Researcher: The target is bacterial tRNA (guanine-N(1)-)-methyltransferase.

Target sequence: MRIDIITCLPKLLDSFFGHSILKRAQEKGIAEVVVHDLRTYTLFKHKQVDDYSYGGSAGMVLMVEPIDRCITALKAEREYDAVIYMTPDGKTFDQQTANRFSLYKNIIILCGHYKGVDERARQAFITHEISIGDYVLSGGELAAAVVSDALIRLIPGVLSDETSALTDSFQDSLLAPAVYTRPADYKGMIVPEILLSGNEKEIEKWRFENALERTKERRPDLYQKFTKAYDADGK

Starting minibinder: SRVERELRRALEALERLARRGPGGLTLAQIYAIYMAVLKLAVEYRRESTDRGRVGRYFDRVNAAYRRLRRSYLESRR

Predicted starting complex, target first:
Amino acid sequence: MRIDIITCLPKLLDSFFGHSILKRAQEKGIAEVVVHDLRTYTLFKHKQVDDYSYGGSAGMVLMVEPIDRCITALKAEREYDAVIYMTPDGKTFDQQTANRFSLYKNIIILCGHYKGVDERARQAFITHEISIGDYVLSGGELAAAVVSDALIRLIPGVLSDETSALTDSFQDSLLAPAVYTRPADYKGMIVPEILLSGNEKEIEKWRFENALERTKERRPDLYQKFTKAYDADGK
Amino acid sequence: SRVERELRRALEALERLARRGPGGLTLAQIYAIYMAVLKLAVEYRRESTDRGRVGRYFDRVNAAYRRLRRSYLESRR
């Protein structure tokens, strides 16, 4: 998988992609992340990439022409499965979207700054507008990092244990069950005896019931999805 | 197209499996089947200009997967 990130802050994510599983995935050739400086694609003086908005609102907007030139240059070298714009007014990113995108070969992620990007860039070039929640960030780079992490970890060979993704929250509309490690008793807080029993069947039953109760308490919206159904047929 | 025919066949098989239940399949096998069918839908998306049909294929794959996982988890109660 290749991810091309377009940003005005090309060094911001260097440490993020330079460590842990994301670094290892790139060293193994399983994933490649390339950061592109939008300022190198402008024809304007002083590498300008932003301007005043029409209508006189406060703040600046990323101009369409630098974005067009950057995306056009990238598409000249390879075919892209998606051109993603990170924005709070986009569709909320979820595990099903991550599963789908993890099978894509080449992805562009555009990071917005200031008050956003010219609407014509969104209309002309963007295939997916993605939110990571109902809050505004100073730029899209952290959201791009979140999406990149969520995709790359799903690619076979990135995680050391292939079963880690199977029990992730949100694969089945349930939250993960409670987990415990040593010691068995911490200041009177005792690990449930069933987890110490070695009885795999009863442990699995406990985990399912615990996950169901945690989901009902913490995420009633997910609990409804789980109990309501098999909606492949819409019936 | 050849990709769309493969996708329809695989998706219909996944939907039948979701209706009947997992039988003796493991969670790892269910996930592998889901990701294989999802990969065919991604391949069809690359060749298709019909965004509505592509979207409906993705919805069907994900719905069948959720139904099959639920059946698996309930069979372990």

Modeller: All structures and outcomes here are computed predictions, not experimental measurements.

Researcher: With the starting binder as the reference, what does N62M/R69E in helix 3 do?

Modeller: It ranks far worse. In the reference, N62 rests against target Q96, while R69 hydrogen-bonds to the target's L166 backbone, touches Q171 and forms a salt bridge with D172. The variant cannot be placed reliably, so its contacts are unknown. Glutamate at 69 could repel D172, but either mutation may contribute.

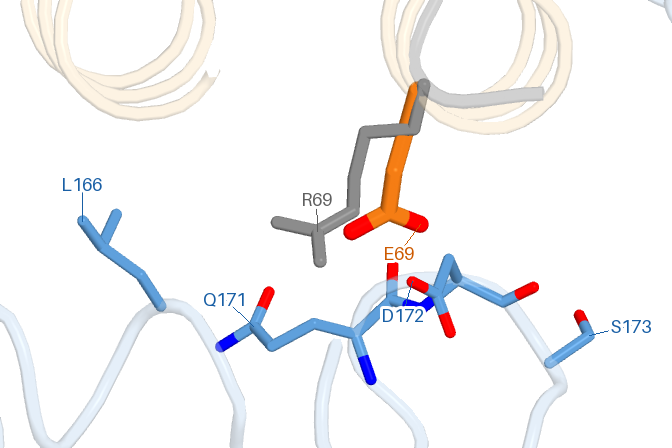
R69E laid onto the reference pose near target L166, Q171, D172 and S173, with the old side chain gray, the new one orange and target residues blue. Each close-up shows one of several predicted models, with close polar atoms joined by dashes; the discussion ignores those that don't recur across predictions.

Researcher: What about E74M, further along helix 3?

Modeller: It is expected to enhance affinity and becomes the reference. The glutamate only grazes target Y230, whereas methionine nestles against F208, F226 and Y230. A flexible, nonpolar side chain probably suits this aromatic patch better than a charged one. Elsewhere, binder R67 gains a hydrogen bond to the target's D233 backbone, and binder R66 comes near the similarly charged target K225.

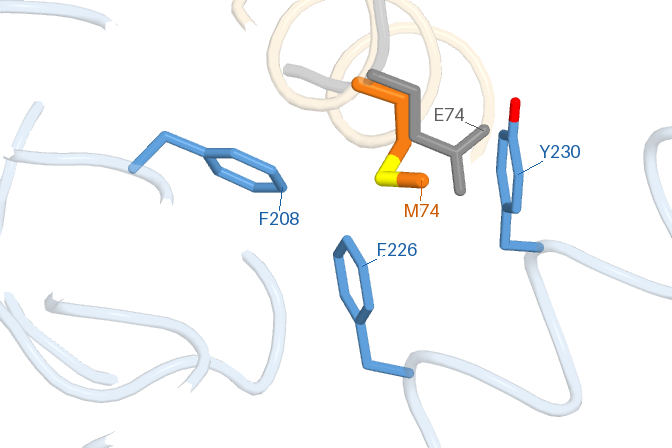
E74M with target F208, F226 and Y230.

Researcher: And Y65L, in the same helix?

Modeller: That mutation is predicted to diminish binding sharply. The tyrosine hydrogen-bonds to target Q171, which leucine's side chain cannot do, and no dependable binding arrangement emerges. That bond, the ring's shape or both seem important.

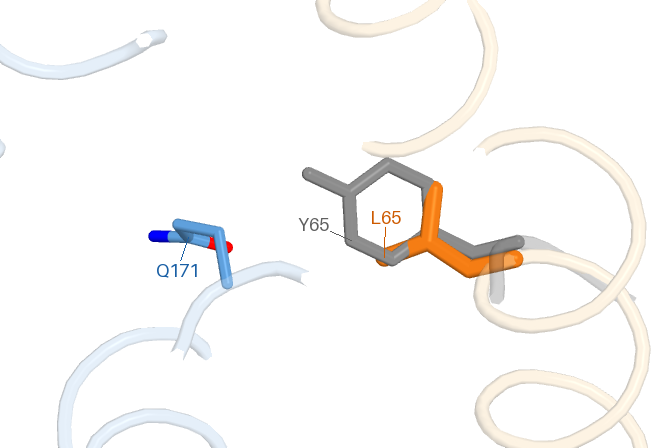
Y65L laid onto the reference pose beside target Q171.

Researcher: How does R69P/L73V, also in helix 3, fare?

Modeller: It ranks far worse, and its position on the target is uncertain. Proline removes the arginine that engages target L166, Q171 and D172, and may distort the helix. Valine shortens a side chain that lies against target D172 and F208. Both designs that replace R69 fare badly, suggesting it matters, though neither isolates it.

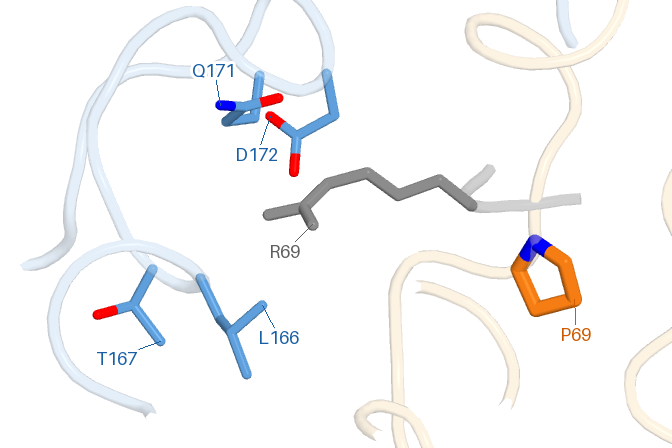
R69P laid onto the reference pose near target L166, T167, Q171 and D172.

Researcher: What happens with K39R/V42A in helix 2?

Modeller: The pair is expected to reduce affinity greatly. Lysine and arginine at 39 both merely brush target L103. V42 sits against target L103 and Y104, while alanine hardly reaches L103. Lost hydrophobic packing is the likelier cause, although the mutations come together.

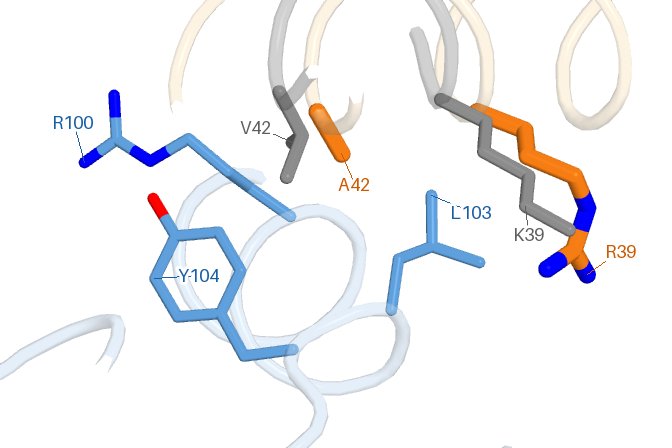
V42A and K39R with target R100, L103 and Y104.

Researcher: What does R67K do in helix 3?

Modeller: Predicted binding is essentially unchanged. Arginine makes a salt bridge with target D233 and a hydrogen bond to its backbone, while lysine simply rests against it. Those polar links apparently add little, and the reference keeps R67.

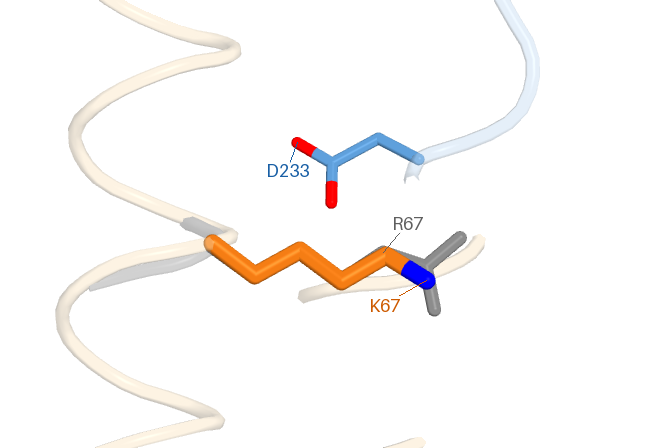
R67K beside target D233.

Researcher: And R45S/L73F, spanning helices 2 and 3?

Modeller: It ranks about level, so the reference stands. Serine gives up the arginine's hydrogen bond to the target's D81 backbone. Phenylalanine keeps the leucine's contact with target F208 but not with D172. Both changes seem tolerated, unless their effects cancel.

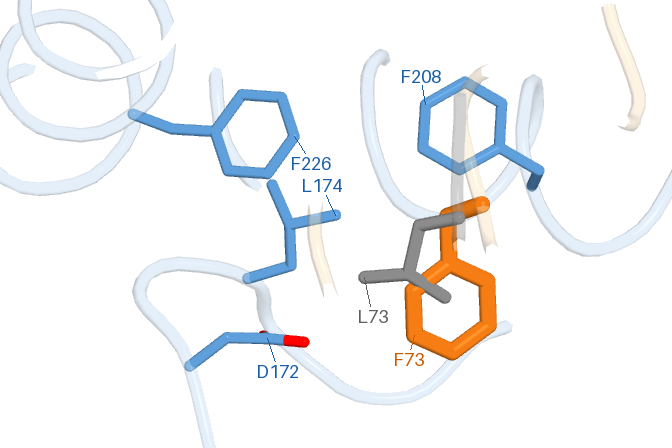
L73F with target D172, L174, F208 and F226.

Researcher: How about R46V/R67Q, in those same two helices?

Modeller: Expected affinity stays about the same, and neither mutation is kept. Valine loses the salt bridge to target D81 but also removes a positive charge near target K105, possibly an even trade. Glutamine at 67, like lysine, retains only packing against target D233.

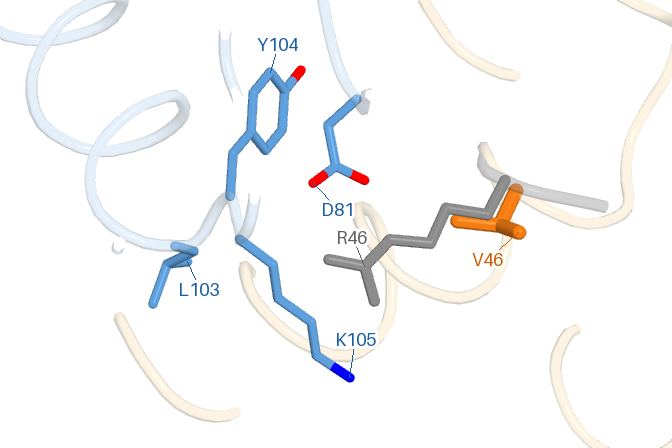
R46V with target D81, L103, Y104 and K105.

Researcher: What comes of N62H/R67Y in helix 3?

Modeller: The design ranks alongside the reference and does not replace it. Histidine adds a hydrogen bond to the existing contact with target Q96, and tyrosine leaves target D233 for A229 and Y230. Binder R19 now touches Y230, while binder R70 loses its packing against A229 and Y230. Binder R66 and R70 gain hydrogen bonds to the target backbone at K225 and F226. These gains and losses may balance.

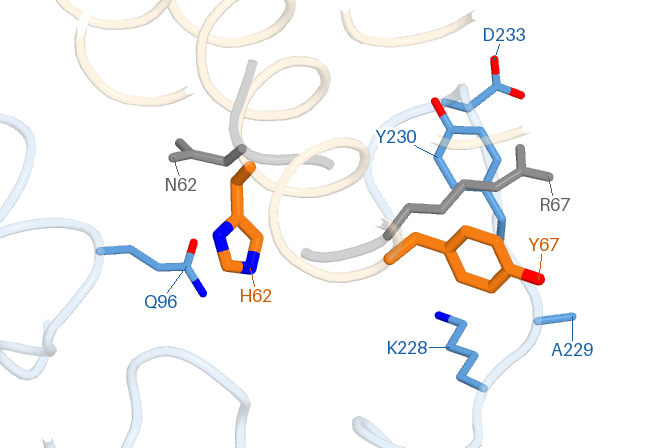
R67Y and N62H with target Q96, K228, A229, Y230 and D233.

Researcher: And L27F, in helix 2?

Modeller: It is predicted to diminish binding severely. Both side chains lie against target L166, so the contacts do not explain the drop. The larger, rigid ring may fit poorly there.

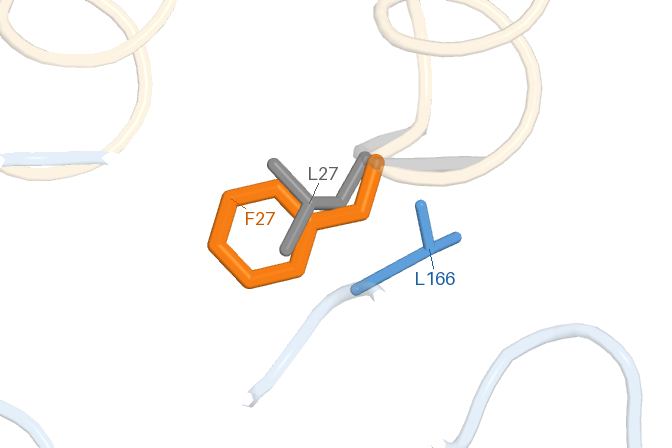
L27F beside target L166.

Researcher: What about R45E/R66L, in helices 2 and 3?

Modeller: This pair is predicted to boost binding and joins E74M in the reference. Position 45 trades its hydrogen bond to the target's D81 backbone for a salt bridge with R100, plus a hydrogen bond and packing with Y104. Leucine at 66 removes the positive charge near target K225 and settles against D172. Binder R46 also gains a hydrogen bond to the target's L103 backbone. Better charge matching at both sites is plausible, but neither mutation can take the credit alone.

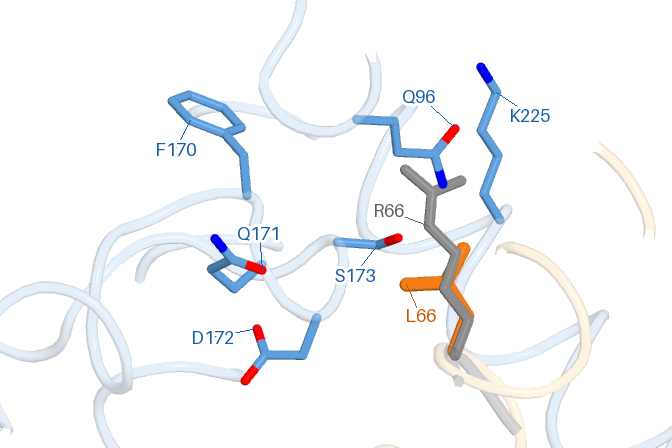
R66L with target Q96, F170, Q171, D172, S173 and K225.

Researcher: How does R46I in helix 2 compare with that reference?

Modeller: It ranks much the same and is not carried forward. Isoleucine touches target D81, giving up the salt bridge there and the bond to the L103 backbone, but avoiding the like charge of K105. Binder E45 gains a hydrogen bond to target H128. Arginine at 46 again looks dispensable.

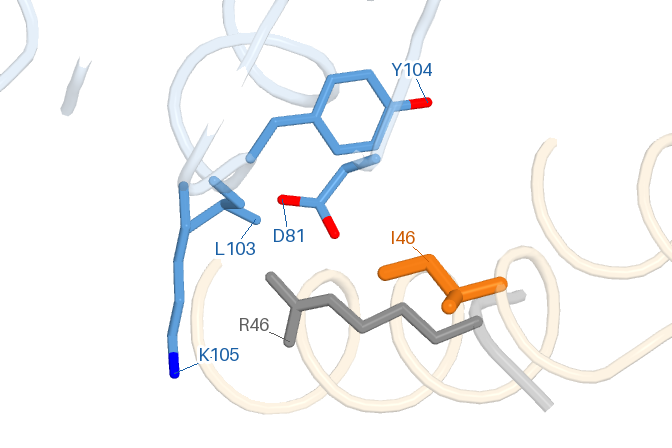
R46I with target D81, L103, Y104 and K105.

Researcher: What does F58D do in helix 3?

Modeller: It is expected to reduce affinity. Phenylalanine lies against target R100, and aspartate keeps that contact while adding a salt bridge. Binder M35 and V42 gain packing nearby, but binder E45 stops packing against target Y104, and binder R46 loses its bond to the target's L103 backbone. The ring's broad surface may be worth more here than a charge pair.

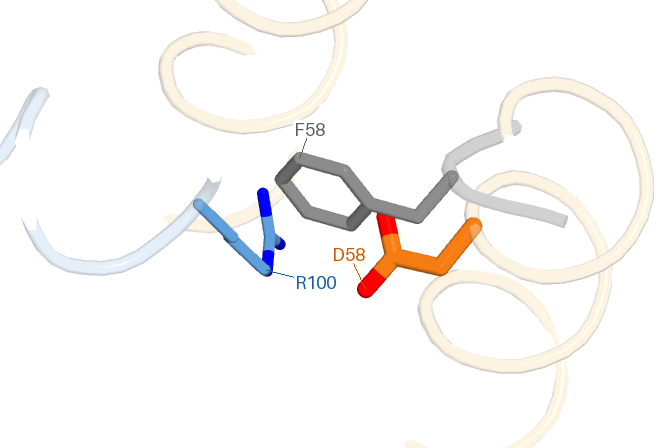
F58D beside target R100.

Researcher: And G55E/R76L, toward opposite ends of helix 3?

Modeller: That design ranks better and becomes the reference. Glycine has no lasting target contact, whereas glutamate forms a salt bridge with target R100, with binder F58 still in place. Leucine at 76 exchanges a salt bridge with target E204 for packing against it, and binder Y72 gains packing there too. Binder R46 loses its bond to the target's L103 backbone. Either end of the helix could supply the benefit.

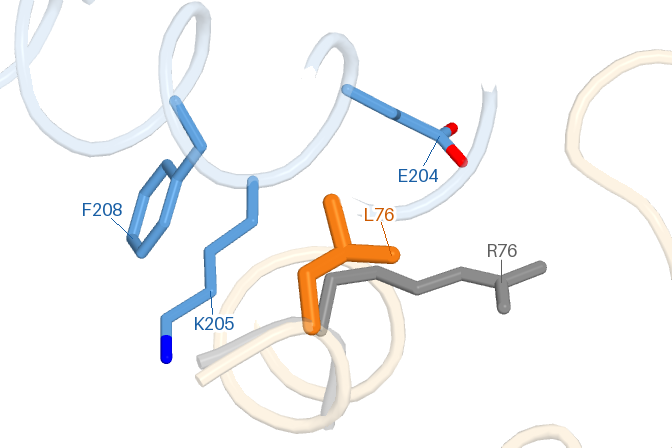
R76L with target E204, K205 and F208.

Researcher: How does L38F/R46E in helix 2 fare?

Modeller: It is expected to reduce affinity steeply. Phenylalanine touches target N99, R100 and L103, as leucine does, while glutamate at 46 turns the salt bridge with target D81 into a meeting of like charges. Binder Y34 loses its hydrogen bond and packing with target N99, and binder Y65 loses its bond to target Q171. Crowding by the ring, repulsion or both could be responsible.

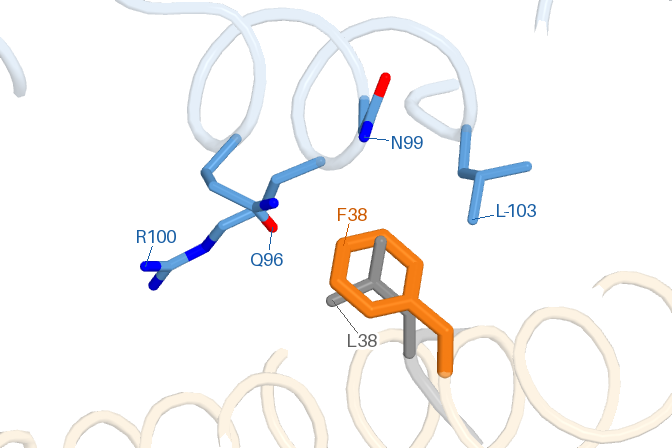
L38F with target Q96, N99, R100 and L103.

Researcher: Which design ranks best overall?

Modeller: The one carrying R45E/G55E/R66L/E74M/R76L. It ranks far better than the start, and its interface is predicted with confidence.

Its sequence: SRVERELRRALEALERLARRGPGGLTLAQIYAIYMAVLKLAVEYERESTDRGRVERYFDRVNAAYLRLRRSYLMSLR

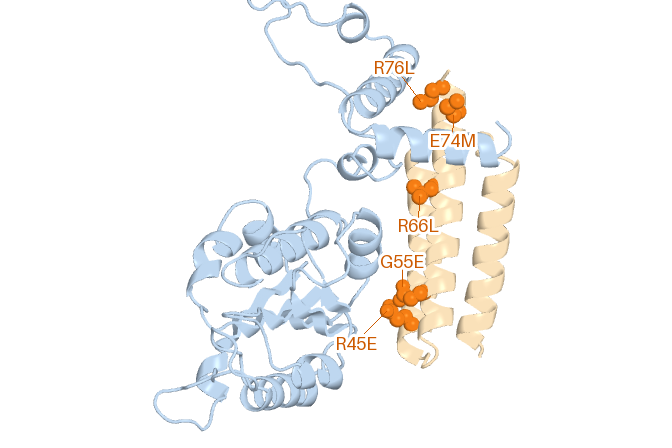
The whole final complex, with the target pale blue, the binder pale orange and side chains that differ from the start as orange spheres.

Researcher: What does this target want from a binder?

Modeller: On helix 2, the predictions favor medium-sized aliphatic side chains: L27 against target L166, and L38 and V42 around target L103. Binder Y34 adds a hydrogen bond to target N99. Around target R100, they favor glutamates at binder 45 and 55, each introduced with another mutation, alongside an aromatic ring at 58.

Along helix 3, they favor Y65 hydrogen-bonding to target Q171 and R69 pairing with target D172. Nonpolar side chains suit binder 66, 73, 74 and 76, with the clearest evidence for M74 on the target's aromatic patch. Binder positions 46 and 67 appear more forgiving.

The predictions argue against phenylalanine at binder 27, aspartate at 58 and leucine at 65. Less certainly, because the evidence comes from paired mutations, they also disfavor replacing R69, shrinking V42, enlarging L38 or putting an acid at 46 beside target D81.